How does a small helical protein hold on to a surface that is oily in one place, lined with exposed backbone in another and positively charged in a third? Each patch poses its own problem of shape and chemistry. The surface here belongs to a WD40 repeat domain-containing protein from Actinomycetes, and the binder is a 69-residue miniprotein that meets it with two helices.

The target's sequence is: MTFSPDGHVLATAANDSTVKLWNVTDPARPKSLGKPLAAHDEAVYSVTFSPDGHVLATAANDSTVRLWNVTDPADAVPLGSPLTGHTAAVRSVAFTPDGTTLASAGHDSTVRLWDVSDPADAVPLGSPLTGHTAAVRSVAFSPDGTTL

The binder starts as: SREERERERIERQAFQFINELAERVVEAASRGLLSAREFFEKFSLLLAMQDAVQRGDPARFRALLQQFQ

Backbone model:
Amino acid sequence: MTFSPDGHVLATAANDSTVKLWNVTDPARPKSLGKPLAAHDEAVYSVTFSPDGHVLATAANDSTVRLWNVTDPADAVPLGSPLTGHTAAVRSVAFTPDGTTLASAGHDSTVRLWDVSDPADAVPLGSPLTGHTAAVRSVAFSPDGTTL
Amino acid sequence: SREERERERIERQAFQFINELAERVVEAASRGLLSAREFFEKFSLLLAMQDAVQRGDPARFRALLQQFQ
């Protein structure tokens, strides 16, 4: 679960593999926004907004990352095809502060980077980051986007 | 290994439990049962619990759950 950058939208992962969006402009009166997103076929582990609030990234037990146009959160639509490459559950996703790169951390002990400058045509950046002896559990960028 | 599969199962259950708590908090707020302050306090704890599961820190998860309840 996460809040949009402006704090007006809450994204929650449901146990039915959907993602729900809520208007929380008044946090004492949350209001559902549109229909639940049929985001994945399995449990969603991580949801995050791009820094401009227009893209939602979802990561799930089905080994995929998916991107959504949430410029209108009541009418979220898929952006491009699922991001594949992980061989096990994707546990965590994060955008760089400028929104051009997405990192994904998988139970396959890899971190993968994606160029999401055009989120409808996201592409892998280089090779998976490896060298861990255990599953990678979470990923984050520093505020300036220079470290994980 | 059997230990790795058990850890994965426990972690999945912890995420599912956090998701259930989040839905209860939103539902309570939608019914007018929470102030804005209470909503943010509950969600701050849920976000911290989510981070504790992601980092593999069960002692912190339990402490945060105690504060949540």

Each mutant is made from the best design so far and compared with it. Every structure and outcome is a model's prediction, and none is a laboratory measurement.

## V26Y/F39M/V53Q

The binder's V26 rests on the target's W22 and P30, while its F39 lies against the target's F3, V24 and P27. Binder V53 only grazes target R137. Would V26Y/F39M/V53Q hurt the binder's grip?

Yes, predicted binding weakens greatly, and the model cannot place the binder reliably. A bulky tyrosine may crowd the nonpolar patch, or methionine may replace the ring poorly, but the three swaps cannot be separated.

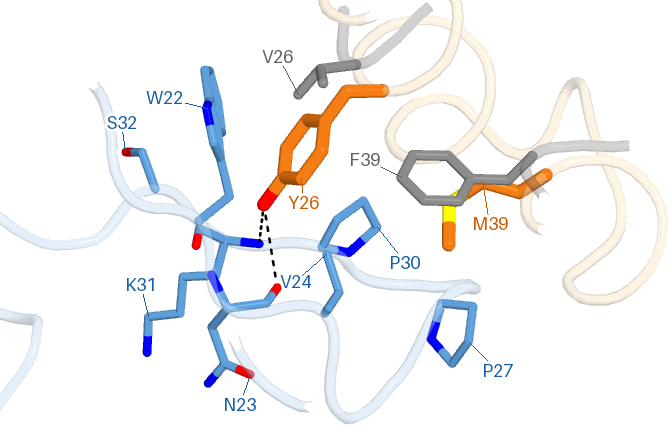
V26Y/F39M near the target's W22, V24, P27 and P30, with old side chains in gray, new ones in orange and target residues in blue. Dashes in these pictures mark polar contacts in a single prediction; the text follows the consensus of the predictions, so the two can differ.

## F39Y

Binder F39, on the second helix, sits among the target's nonpolar F3, V24 and P27. Does F39Y, which adds only a hydroxyl, improve the fit?

No, computed binding is far worse, with no dependable bound structure. The hydroxyl may lack room, or be shut away from water without a hydrogen-bond partner.

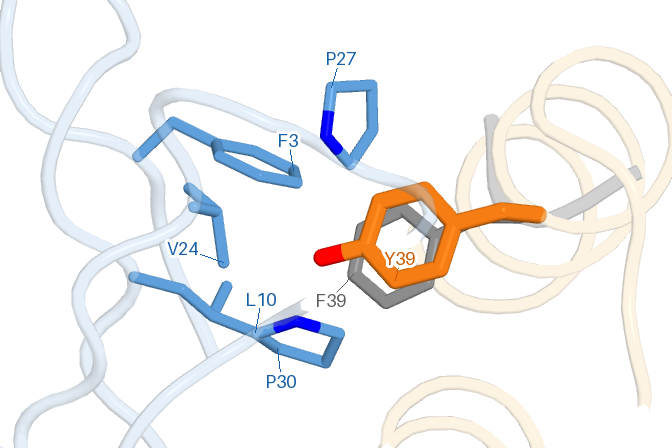
F39Y with the target's F3, L10, V24, P27 and P30.

## E8G/F15L/L47I

Binder E8 hydrogen-bonds to target H107, binder F15 leans on target Y45, and binder L47 covers the target's M1 and F3. What should we expect from E8G/F15L/L47I?

Probably unchanged binding, so the starting design stays. Glycine nearly loses touch with H107, but leucine and isoleucine keep their predecessors' partners. Binder Q54 gains a hydrogen bond to the backbone of target R91, while binder S30 loses one to target P30. These positions seem tolerant, although gains and losses could be cancelling.

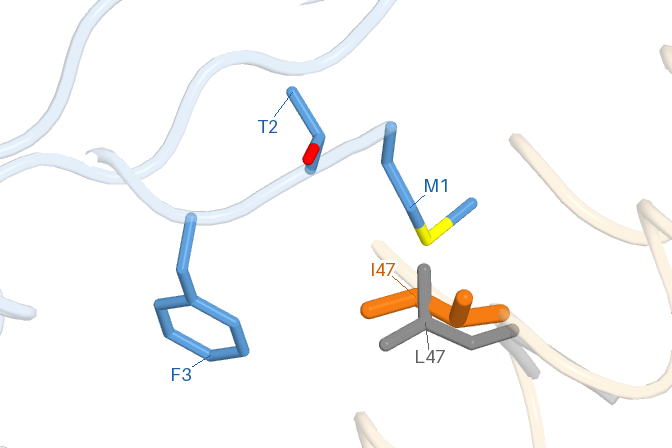
L47I beside the target's M1, T2 and F3.

## F15H/Q50E/Q54E

Binder F15 contacts target Y45, and binder Q50 hydrogen-bonds to the backbone of target M1. Binder Q54 skims the region around the target's R91 and R137. Does F15H/Q50E/Q54E leave binding better or worse?

Much worse, the model predicts. Histidine still meets Y45, E50 still bonds to M1, and E54 remains only loosely near the arginines. Binder E20 gains a hydrogen bond to target N15 as binder E8 loses its bond to target H107. The new carboxylates may give up water without gaining salt bridges, though this mutant alone cannot assign blame.

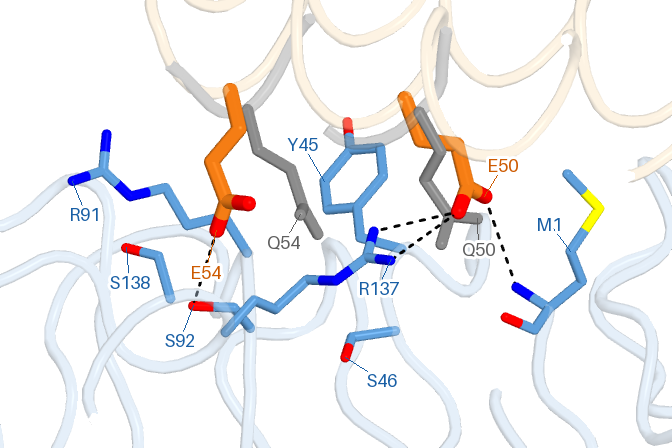
Q50E/Q54E with the target's M1, Y45, R91 and R137.

## N19I

Binder N19, on the first helix, nestles against target A13 and hydrogen-bonds both to its backbone and to target N15. Is the N19I mutant a weaker or stronger partner?

Far weaker, the prediction suggests, and no trustworthy complex emerges. Isoleucine is similar in size but has no amide, so it probably leaves the target's polar groups covered and unpaired.

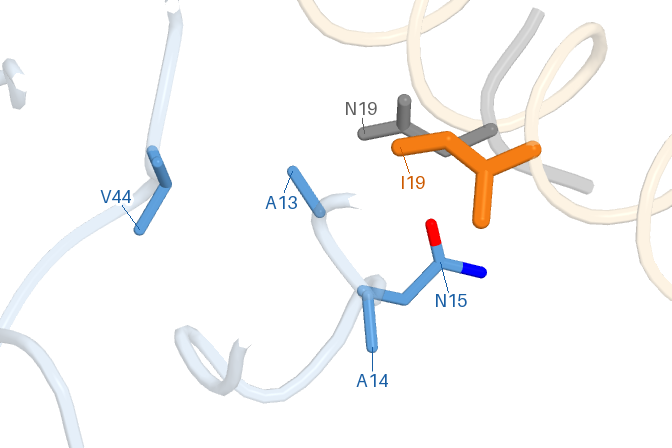
N19I near the target's A13, A14, N15 and V44.

## Q50F

Binder Q50 offers its amide to the backbone of target M1. Would Q50F loosen the binder's hold?

Yes, modelled binding falls sharply. The ring merely brushes the target's M1 and Y45, and binder L47 slips off target F3, although binder Q54 picks up a bond to the backbone of target R91. Phenylalanine apparently gives up a hydrogen bond without finding a pocket to fill.

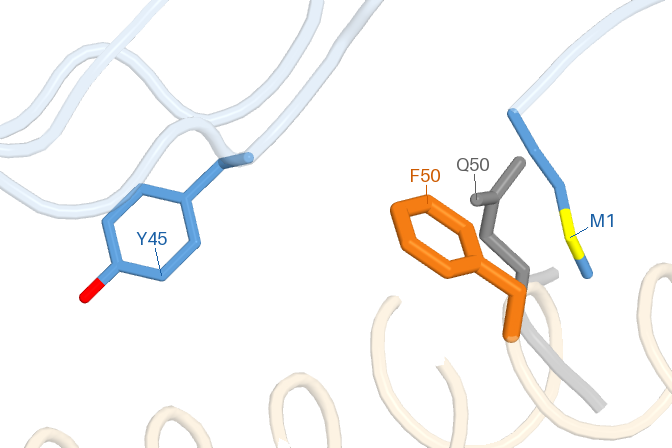
Q50F with the target's M1 and Y45.

## F15H

The ring of binder F15 lies against target Y45. Does F15H on its own make a better match?

Yes, predicted binding improves, and this mutant becomes the best design so far. Histidine keeps the Y45 contact, and binder Q54 gains a backbone hydrogen bond with target R91, while binder E8 loses its bond to target H107. A smaller, more polar ring may suit this spot, but the contacts do not settle why. The earlier loss with F15H/Q50E/Q54E now points to one or both glutamates.

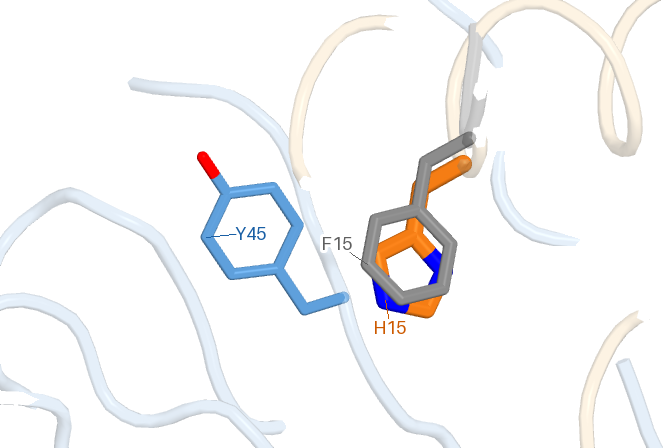
F15H against the target's Y45.

## V26I

Binder V26 touches the target's W22 and P30. What is the expected result of V26I?

Probably improved binding, and the swap joins F15H in the best design so far. Isoleucine keeps both partners and also reaches target L10. Its extra carbon seems to fill a small nonpolar gap, one that the much larger tyrosine tried earlier may have overfilled.

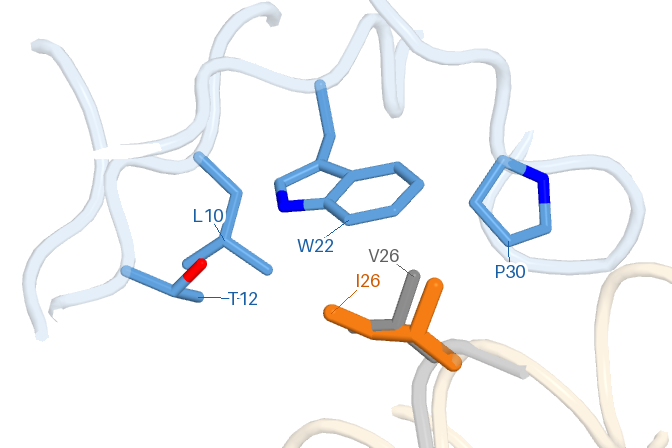
V26I among the target's L10, T12, W22 and P30.

## E8H/Q16M/E23Q

Binder E8 now simply rests on target H107. Binder Q16 lies against target N15, sharing a backbone hydrogen bond, and binder E23 forms a salt bridge with target K20. Is binding better or worse with E8H/Q16M/E23Q?

Neither, as predicted binding is about equal, and the swaps are not kept. Histidine hydrogen-bonds to H107, and methionine preserves the N15 contacts. Neutral Q23 loses the salt bridge, and binder F39 leaves target F3. The bridge may be worth little, or the new hydrogen bond may offset it.

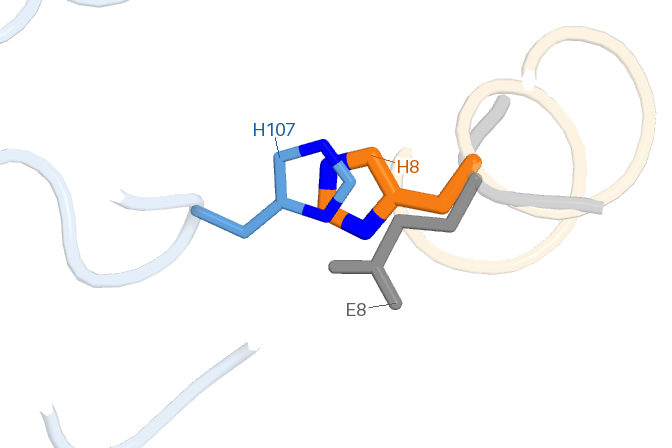
E8H beside the target's H107.

## L47A

Binder L47 spans the target's M1 and F3. Does L47A make a weaker or stronger partner?

Weaker, according to the model. Alanine hardly reaches M1 and misses F3. Binder R12 also loses its packing against target Y45, and binder I26 loses target L10. Since isoleucine was tolerated here in an earlier combination, the position probably needs nonpolar bulk more than one exact shape.

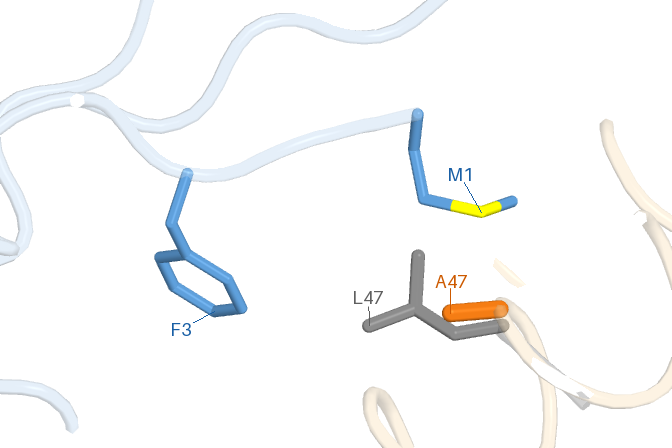
L47A with the target's M1 and F3.

## Q54E

Binder Q54 hydrogen-bonds to the backbone of target R91. Would Q54E hurt the interaction?

Yes, it is predicted to weaken binding. A backbone hydrogen bond with R91 remains, but no salt bridge appears despite the nearby arginines. Glutamate is harder to pull out of water than glutamine, and it seems to earn nothing back here.

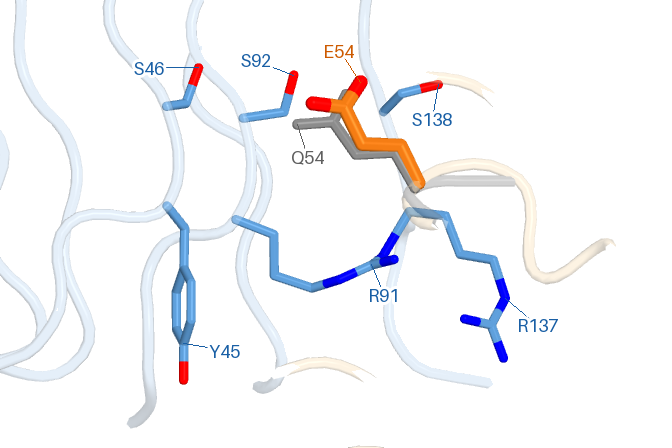
Q54E near the target's Y45, S46, R91, S92, R137 and S138.

## A22I

The small binder residue A22 touches target M1. Does A22I fit the surface better?

No, computed binding worsens greatly. Isoleucine keeps M1 and adds target T12, but the binder's N19, I26 and F39 lose packing against the target's A13, L10 and V24, respectively. The larger side chain probably acts as a wedge, gaining a local contact at its neighbours' expense.

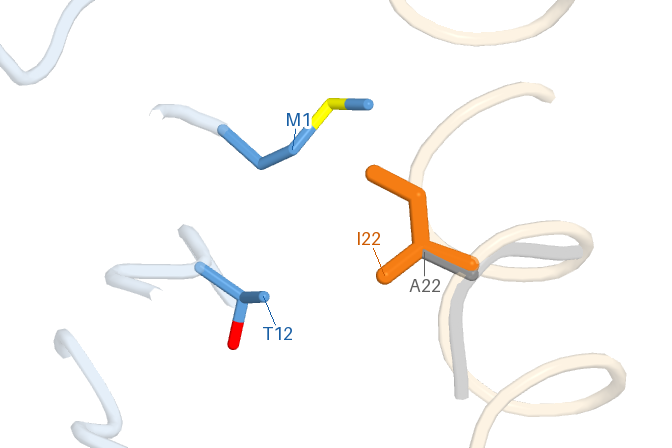
A22I with the target's M1 and T12.

## A36L

Binder A36 sits against P27, in a loop of the target. What outcome is likely for A36L?

Greatly diminished binding, by the model's estimate. Leucine still touches P27, but binder F39 pulls away from the target's F3 and V24. Alanine likely lets the second helix approach closely enough to seat that ring.

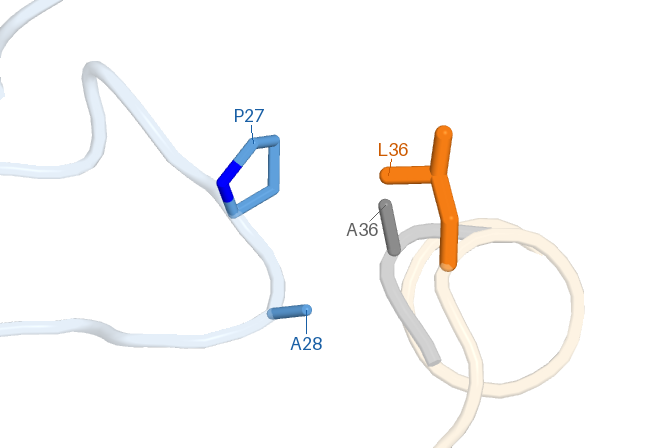
A36L beside the target's P27 and A28.

## E11D/H15W/S30V

Binder E11 forms a salt bridge with target R91, binder H15 meets target Y45, and binder S30 hydrogen-bonds to the backbone of target P30. Does E11D/H15W/S30V bind better or worse?

Far worse, in the prediction. Aspartate pairs with target R137 instead, tryptophan stays on Y45, and valine touches P30 without a hydrogen bond. Binder F39 shifts from target F3 toward P30, while the binder's N19 and I26 lose packing against the target's A13 and P30, respectively. The binder seems to sit differently, but no single swap can be blamed.

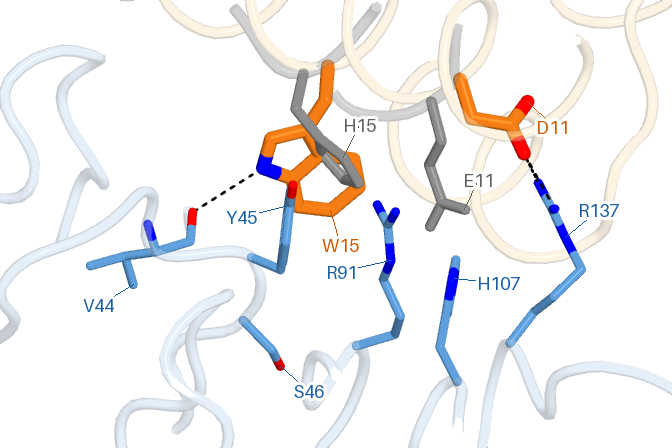
E11D/H15W near the target's Y45, R91, H107 and R137.

## N19A/E23L/R55W

Binder N19 hydrogen-bonds to the target's A13 and N15, binder E23 pairs with target K20, and binder R55 scarcely contacts target R137. Is N19A/E23L/R55W a weaker or stronger partner?

Much weaker, it appears, as the model finds no convincing way to seat the binder. Losing the N19 amide is the leading suspect, given N19I, though the other swaps may contribute.

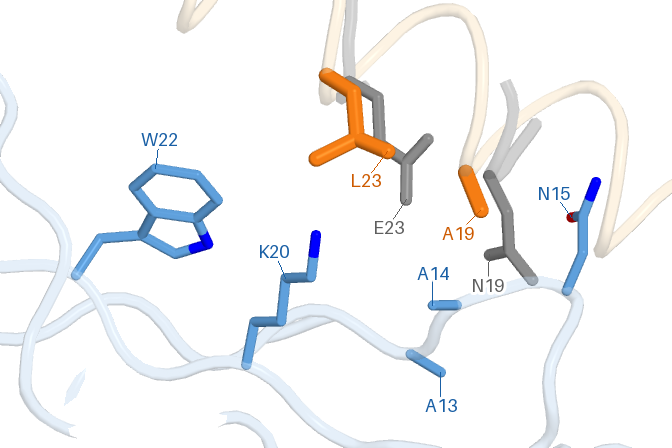
N19A/E23L with the target's A13, A14, N15, K20 and W22.

## E3R/F40L/F43M

Binder E3 has no lasting contact with the target. Binder F40 rests on target P27, and binder F43 covers the target's M1, F3 and L10. Would E3R/F40L/F43M hurt the binder's grip?

No, predicted binding improves, and all three swaps enter the best design so far. Leucine and methionine keep the same partners, R3 stays clear of the target, and binder F39 loses target F3. Slimmer, more flexible side chains may settle more easily here, but the contacts do not explain the gain or show which swap supplies it.

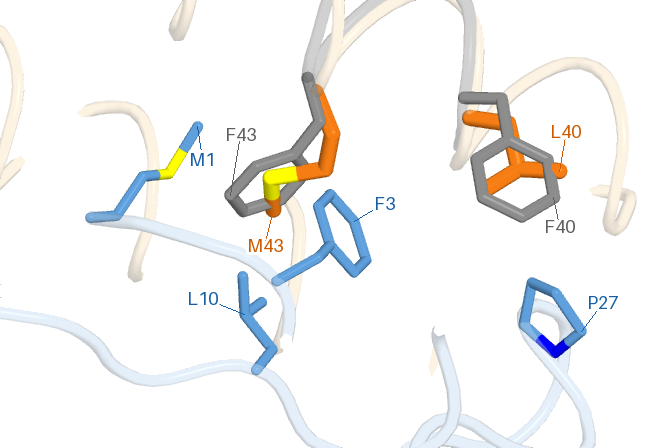
F40L/F43M against the target's M1, F3, L10 and P27.

## E11M

Binder E11 now forms salt bridges with the target's R91 and R137 and hydrogen-bonds to its H107. Does E11M improve complementarity?

No, modelled binding is essentially unchanged, so glutamate stays. Methionine trades those polar links for packing against R91, and binder N19 loses its packing against target A13. Salt bridges compete with water, so nonpolar contact with the arginine may be worth about as much.

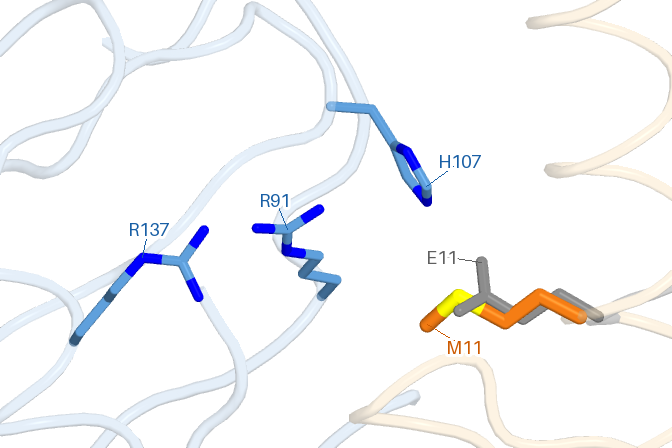
E11M with the target's R91, H107 and R137.

## What this target wants

The best design overall carries E3R/F15H/V26I/F40L/F43M and is predicted to bind far better than the starting design.

Its sequence is: SRRERERERIERQAHQFINELAERVIEAASRGLLSAREFLEKMSLLLAMQDAVQRGDPARFRALLQQFQ

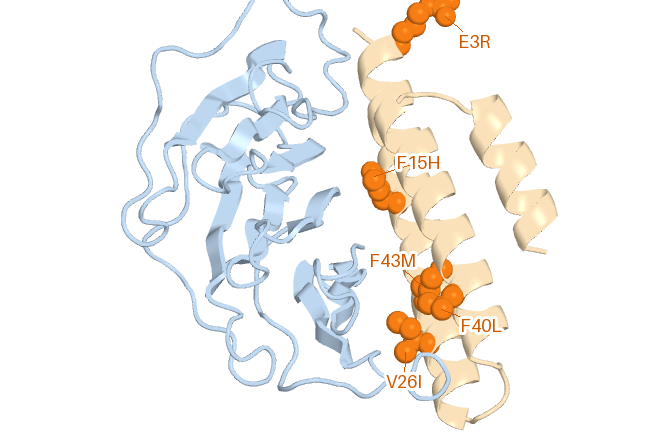
The final complex, with the target in pale blue, the binder in pale orange and side chains that differ from the start as orange spheres.

The predictions favor a closely fitted nonpolar face over the target's M1, F3, L10, W22, V24, P27 and P30. On the binder, that means isoleucine at 26, phenylalanine at 39 and a leucine-sized side chain at 47. Leucine at 40 and methionine at 43 also suit it, though they were tested only together with E3R. Binder positions 22 and 36 do best as alanine, which seems to let the helices lie close.

Where the target exposes backbone, the predictions favor neutral amides: binder N19 for the target's A13 and N15, Q50 for its M1 and Q54 for its R91. Histidine at binder position 15 is preferred over phenylalanine against target Y45. Binder positions 8, 11, 16 and 23 look more forgiving, though the evidence for all but 11 comes from combined swaps.

The changes to avoid, on these predictions, are added bulk at binder position 22 or 36, a hydroxyl at 39, shrinking 47 to alanine, a greasy replacement for the amide at 19 or 50, and a negative charge at 54.